# Reshaping a minibinder against UPF0102 protein CBO2440/CLC_2288

The target is the UPF0102 protein CBO2440/CLC_2288. Its binding site combines a helical face, a pair of strands and nearby loops.

Target sequence: MHYCNKDIGSFGETIAVDYIKNCGYIILERNFRCKLGEIDIIAKDKNFIVFIEVKTRYSYIYGSPSEAITFRKQNKIYKTAQLYIIKKAIHNKFYFRFDVIEVILNTLNSNYSVKLIKNAFQI

Starting binder, 69 residues: MRRPLEREVVLVTFSLDEDNPGGIVEAEVNTVRVVNGRATRSRRRQRFEVSEEARRLWRRLLRALRRRQ

The binder's first strand pairs with the target's backbone between Tyr112 and Lys118, while its helix lies across the target's Phe11 and Thr14. All structures and binding outcomes here come from a prediction model, and none has been measured in an experiment.

## L11E and E53R

What happens when the binder's Leu11, resting on the target's Lys115, becomes glutamate, and its Glu53, against the target's Thr14, becomes arginine?

Predicted binding is improved, making this mutant the best design so far. Glu11 only grazes the target, but Arg53 hydrogen-bonds to the target's Ser10 and Thr14. Those bonds may explain the gain, though neither swap is tested alone.

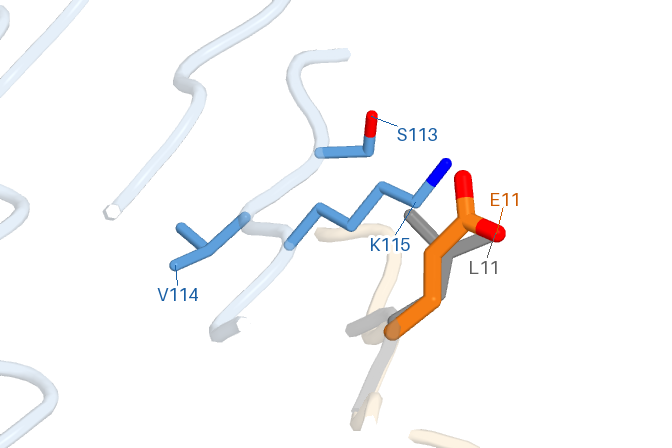
L11E beside the target's Ser113, Val114 and Lys115, with the old side chain gray, the new one orange and target residues blue. Throughout, dashed lines are the polar contacts of just the one model drawn; a bond that most other predictions lack is treated as absent in the text.

## F48N and L57I

The binder's Phe48, on its third strand, covers the target's Tyr19 and Asn22, and its helical Leu57 meets the target's Phe11 and Thr14. How do asparagine and isoleucine compare?

Predicted affinity falls sharply. Asn48 has no lasting contact, and Ile57 keeps only Phe11. Lost packing at either position could be responsible.

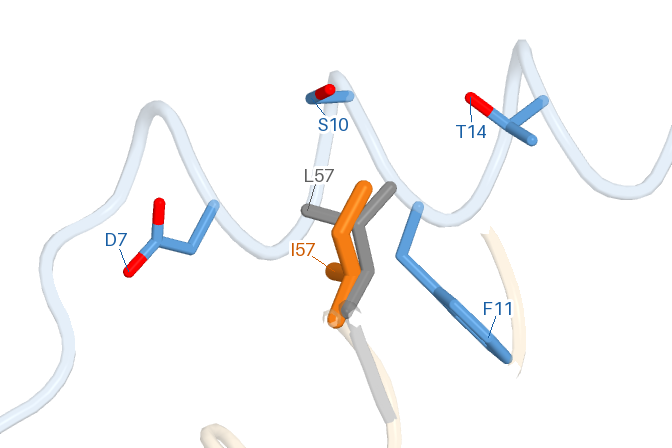
L57I with the target's Asp7, Ser10, Phe11 and Thr14.

## F14V and F48Q

The binder's Phe14 nestles among the target's Tyr19, Tyr112 and Val114, while Phe48 lies on Tyr19 and Asn22. Can valine and glutamine stand in for these rings?

The calculation disfavors the pair. Val14 retains only Tyr112, while Gln48 still meets Tyr19 and hydrogen-bonds to Asn22. Less aromatic surface around Tyr19 is a plausible cost.

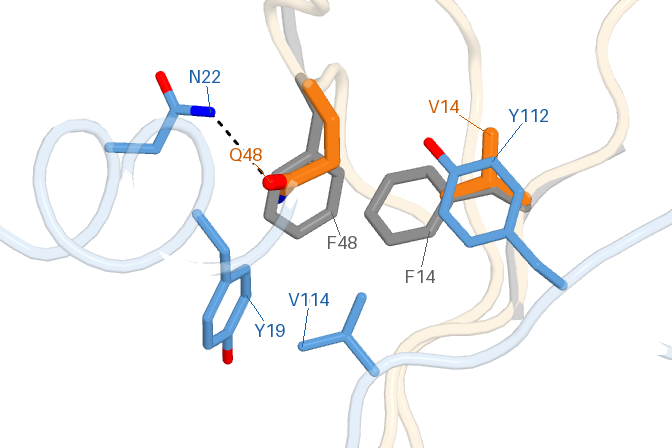
F14V and F48Q with the target's Tyr19, Asn22, Tyr112 and Val114.

## F14H and R60Q

What if Phe14, in that same cluster, becomes histidine, and the binder's Arg60, hydrogen-bonded to the target's Tyr3, becomes glutamine?

Predicted binding is essentially unchanged, so neither swap is kept. His14 packs against the target's Tyr112 and hydrogen-bonds to it, while Gln60 loses touch with the target. Neither original side chain appears essential.

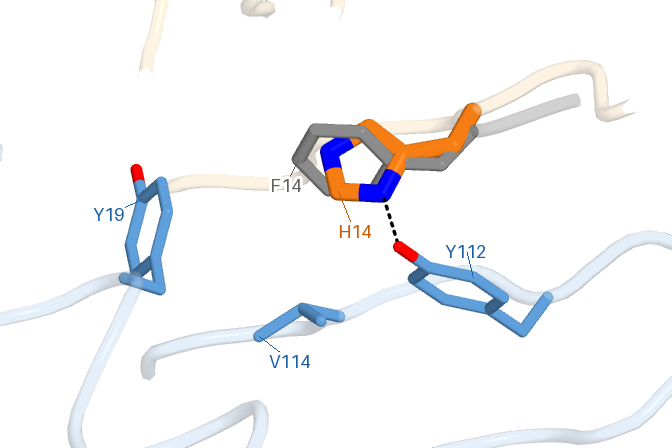
F14H with the target's Tyr19, Tyr112 and Val114.

## E6A and L61P

The binder's Glu6 bonds through its backbone to the target's Asn119, and its Leu61 leans on the target's Tyr3 and Phe11. What do alanine and proline do here?

This mutant is expected to be a much weaker binder. Ala6 preserves the backbone bond, whereas Pro61 touches only Phe11. Proline is the likelier cause, since it lacks the amide hydrogen that helical bonding needs.

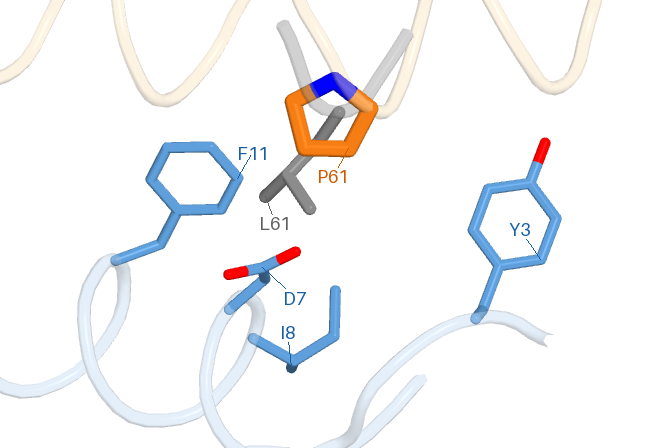
L61P with the target's Tyr3, Asp7, Ile8 and Phe11.

## V10I and V12K

The binder's Val10 and Val12 pair with the backbone of the target's Leu116 and Val114, and Val12 also touches the target's Tyr19. How do isoleucine at 10 and lysine at 12 fare?

Predicted affinity decreases. Both residues keep these contacts, although the binder's Thr13 slips off the target's Asn111 and Ser113. A long, charged lysine may sit poorly in this largely nonpolar spot.

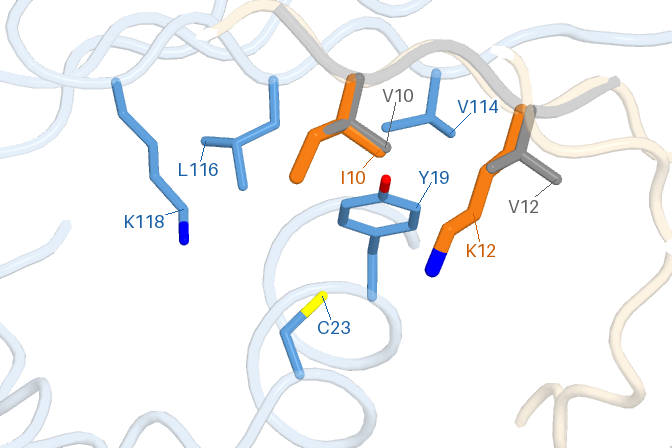
V12K and V10I with the target's Tyr19, Cys23, Val114, Leu116 and Lys118.

## V10I and L16Q

Does isoleucine in place of Val10, the partner of the target's Leu116, behave differently alongside L16Q? The binder's loop residue Leu16 touches the target's Tyr112 and pairs with its Ser110.

Predicted binding stays about level. Ile10 holds the strand pairing, and Gln16 trades the leucine's contacts for a backbone bond to the target's Asn111. V10I thus looks tolerated, pointing to Lys12 as the previous mutant's problem.

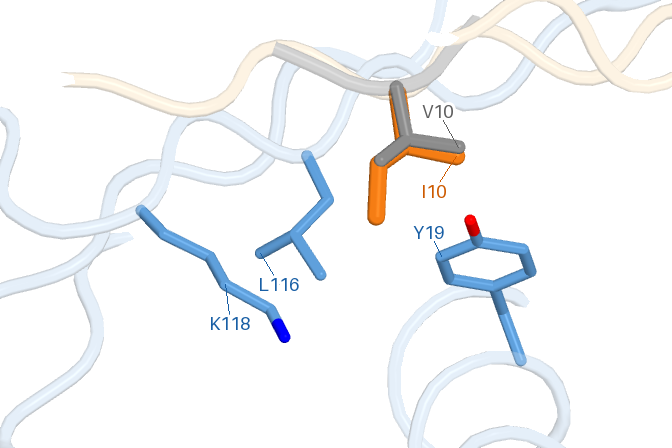
V10I with the target's Tyr19, Leu116 and Lys118.

## V10Y and E49N

The binder's Val10 offers the target's Leu116 only backbone bonding, and its Glu49 just brushes the target's Asn22. What comes of tyrosine and asparagine?

Predicted affinity hardly moves. Tyr10 packs against the target's Leu116 and Lys118, and Asn49's backbone bonds to Asn22. However, the binder's Glu8 loses its salt bridge to Lys118, perhaps cancelling the gains.

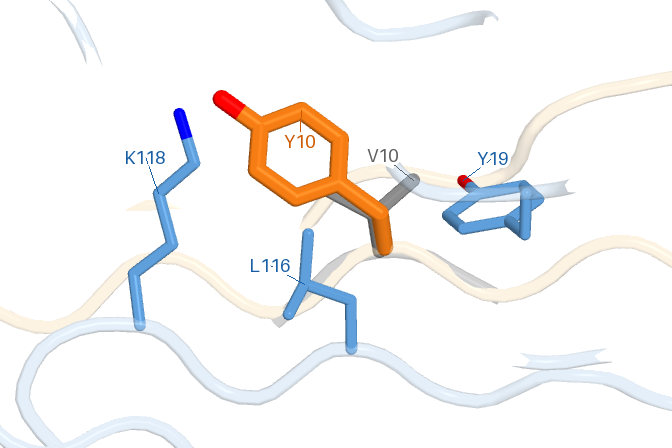
V10Y with the target's Tyr19, Leu116 and Lys118.

## V12Y and L57V

What if the binder's Val12, against the target's Tyr19, grows to tyrosine while its Leu57, on the target's Phe11 and Thr14, shrinks to valine?

The calculation strongly disfavors this mutant and cannot place it reliably on the target, so there are no contacts to interpret. Tyrosine may crowd the strand pairing, and valine, branched near the backbone like the earlier isoleucine, may suit the helix poorly.

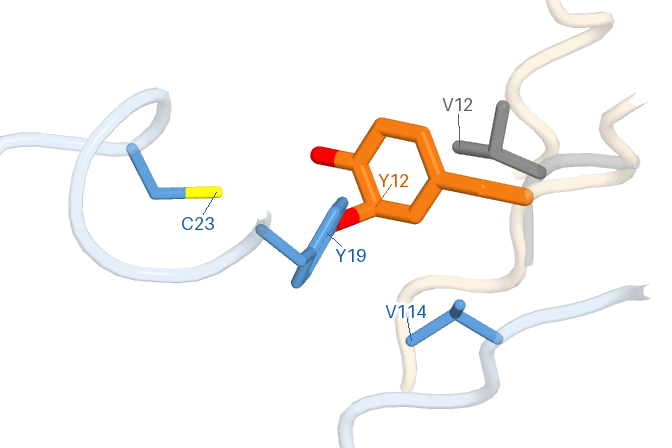
V12Y with the target's Tyr19, Cys23 and Val114.

## E11F and F14R

The binder's Glu11 skims the target's strand near Lys115, while its Phe14 contacts Tyr19, Tyr112 and Val114. Does it matter if they become phenylalanine and arginine?

Predicted binding is about the same. Phe11 of the binder settles on Lys115, and Arg14 stays against Tyr112 with a backbone bond to the target's Asn111. As histidine suggested, position 14 seems able to accept polar side chains.

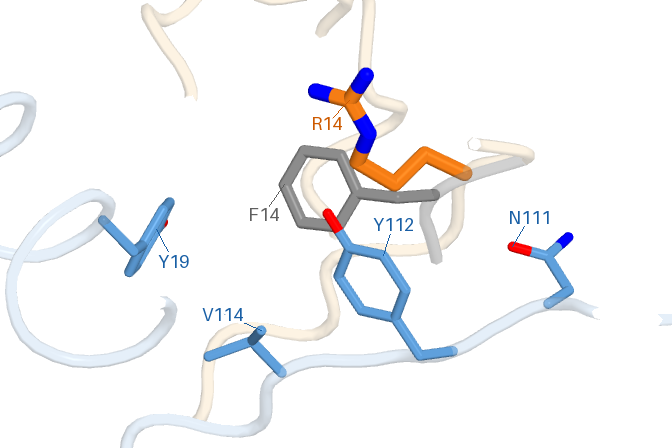
F14R with the target's Tyr19, Asn111, Tyr112 and Val114.

## W58G and L65A

The binder's Trp58 spreads over the target's Phe11, Leu105 and Ser110 through Tyr112, and its Leu65 meets the target's Thr107. What follows from cutting them to glycine and alanine?

Predicted affinity rises, and this becomes the best design so far. Both new residues scarcely reach the target, but the binder's Ala54 now packs on the target's Thr14, its Leu62 meets Leu105, and its Asp17 hydrogen-bonds to Ser110. Removing bulk may let the helix seat better, although the swaps cannot be credited separately.

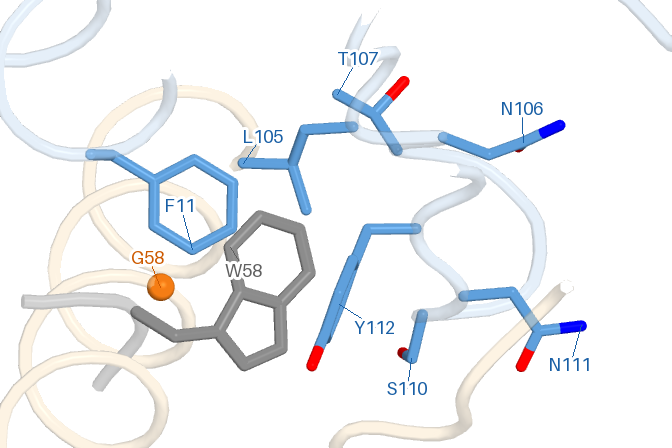
W58G with the target's Phe11, Leu105, Thr107, Ser110, Asn111 and Tyr112.

## M1Q and V10Q

The binder's Met1 has no regular partner, and its Val10 pairs with the backbone of the target's Leu116. What does glutamine at both positions bring?

The calculation favors this mutant, which takes over as the best design so far. Gln1 remains free, while Gln10 keeps the pairing, packs on Leu116 and hydrogen-bonds to the target's Tyr19. Its reach and neutral amide probably account for the gain, though it is never tested alone.

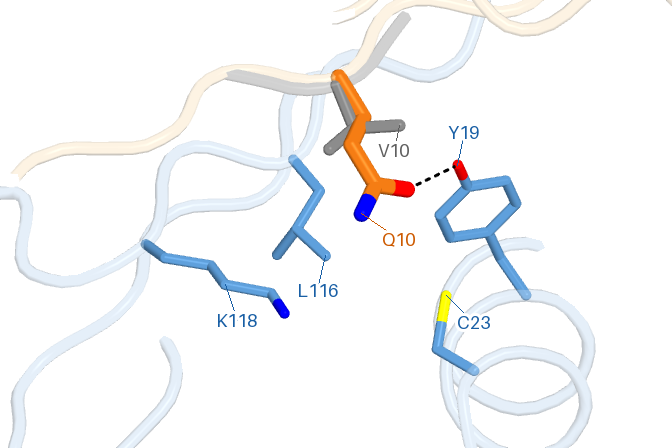
V10Q with the target's Tyr19, Cys23, Leu116 and Lys118.

## V12T and S15P

How does the design respond to threonine at the binder's Val12, beside the target's Tyr19, and proline at its Ser15, which grazes the target's Ser110 and Asn111?

Predicted affinity holds steady, and the swaps are not carried forward. Thr12 keeps valine's contacts and adds a hydrogen bond to Tyr19, while Pro15 stays peripheral. Threonine is shaped much like valine, so compactness may be what position 12 needs.

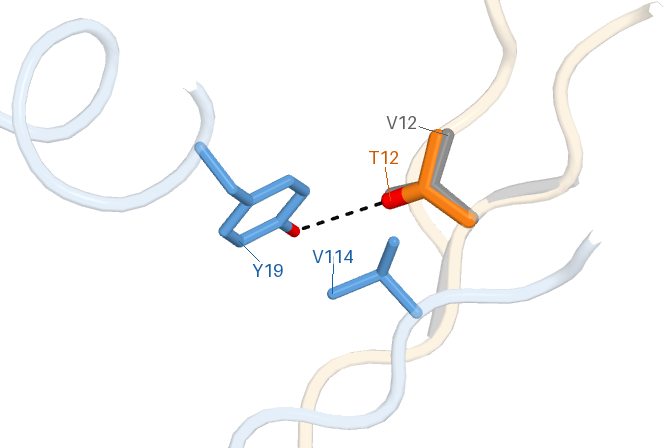
V12T with the target's Tyr19 and Val114.

## S15Q and L62A

The binder's Ser15 sits at the interface's edge, and its Leu62 rests on the target's Leu105, Thr107 and Ser110. What do glutamine and alanine change?

Predicted binding is largely unaffected. Gln15 makes only glancing contact and Ala62 nothing persistent. The binder's Leu16 picks up packing on the target's Phe11, Ser110 and Asn111, which may compensate.

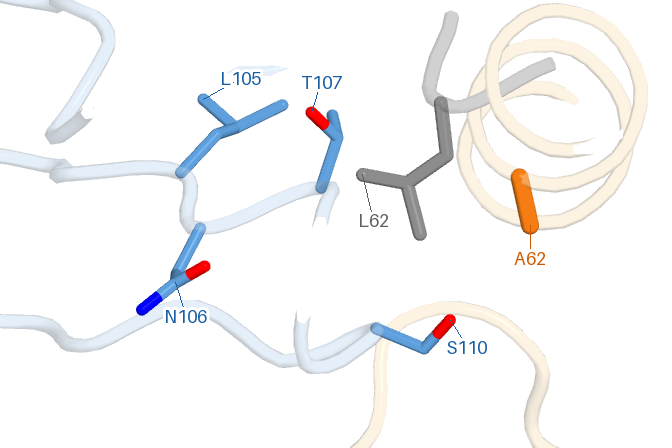
L62A with the target's Leu105, Asn106, Thr107 and Ser110.

## Q10E and F48E

The binder's Gln10 touches the target's Tyr19 and Leu116, and its Phe48 covers Tyr19 and Asn22. What happens with glutamate at both?

Predicted binding is reduced. Glu10 still bonds to Tyr19 but stops packing on Leu116, while Glu48 keeps both partners and hydrogen-bonds to Asn22. Partly burying these charges may be costly, and again a polar replacement for Phe48 accompanies a decline.

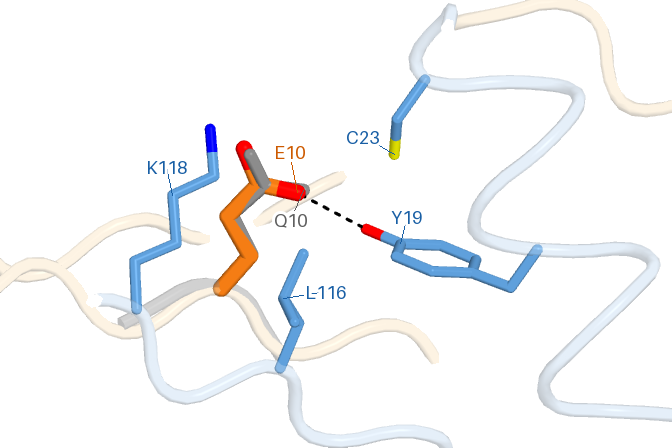
Q10E with the target's Tyr19, Cys23, Leu116 and Lys118.

## S15F and L62I

Suppose the binder's Ser15, lightly touching the target's Asn111, becomes phenylalanine, and its Leu62, on the target's Leu105, Thr107 and Ser110, becomes isoleucine. How does it do?

The calculation has no real preference. Phe15 packs on Asn111, and Ile62 keeps the leucine's partners. Both positions appear permissive.

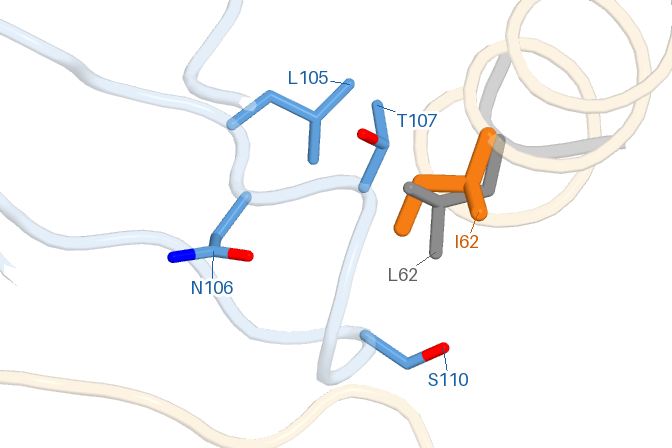
L62I with the target's Leu105, Asn106, Thr107 and Ser110.

## Q10W and G58V

The binder's Gln10 hydrogen-bonds to the target's Tyr19, while its Gly58 hardly touches the target's Phe11 and Leu105. What is the effect of tryptophan and valine?

Predicted affinity drops steeply. Trp10 packs on the target's Cys23 and Lys118, but the Tyr19 bond and the salt bridge from the binder's Glu8 disappear. Val58 meets the target's Ile15, Leu105 and Tyr112, while the binder's Ala54 leaves Thr14. Added bulk at either position may displace more useful contacts.

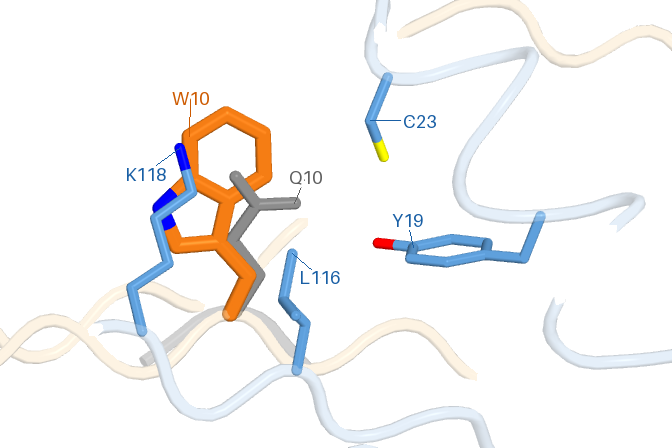
Q10W with the target's Tyr19, Cys23, Leu116 and Lys118.

## The resulting design

The best design overall carries M1Q, V10Q, L11E, E53R, W58G and L65A. It is expected to be a much stronger binder than the start, and its interface is modelled with confidence.

Final sequence: QRRPLEREVQEVTFSLDEDNPGGIVEAEVNTVRVVNGRATRSRRRQRFEVSERARRLGRRLLRAARRRQ

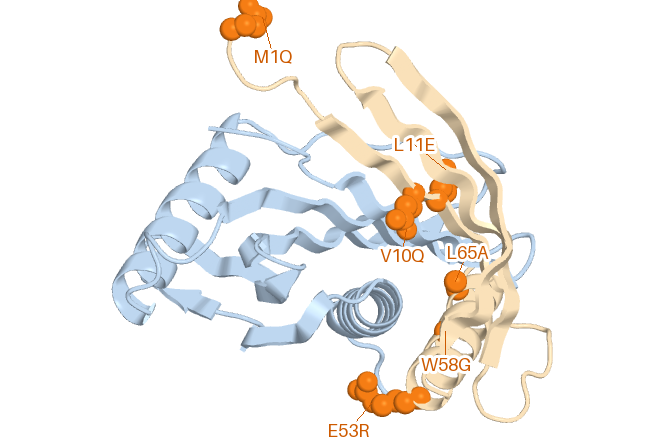
The final complex, with the target pale blue, the binder pale orange and side chains that differ from the start as orange spheres.

## What this target wants

The predictions favor a binder strand whose positions 8, 10, 12 and 14 pair with the target's Lys118, Leu116, Val114 and Tyr112. They favor glutamine at 10 and compact valine or threonine at 12, all within reach of the target's Tyr19, with the binder's Phe48 covering that tyrosine too. The binder's Glu8 supplies a salt bridge to Lys118, while positions 14, 15 and 62 tolerate variety.

On the binder's helix, the predictions favor leucines at 57 and 61 against the target's Phe11, with small residues at 58 and 65. Arg53 arrives with an improvement but has no steady contact in the final model.

Because swaps come in pairs, the warnings are inferences. The calculation disfavors mutants with lysine or tyrosine at 12, polar residues at 48, isoleucine or valine at 57, proline at 61, glutamate at 10, or tryptophan at 10 combined with valine at 58.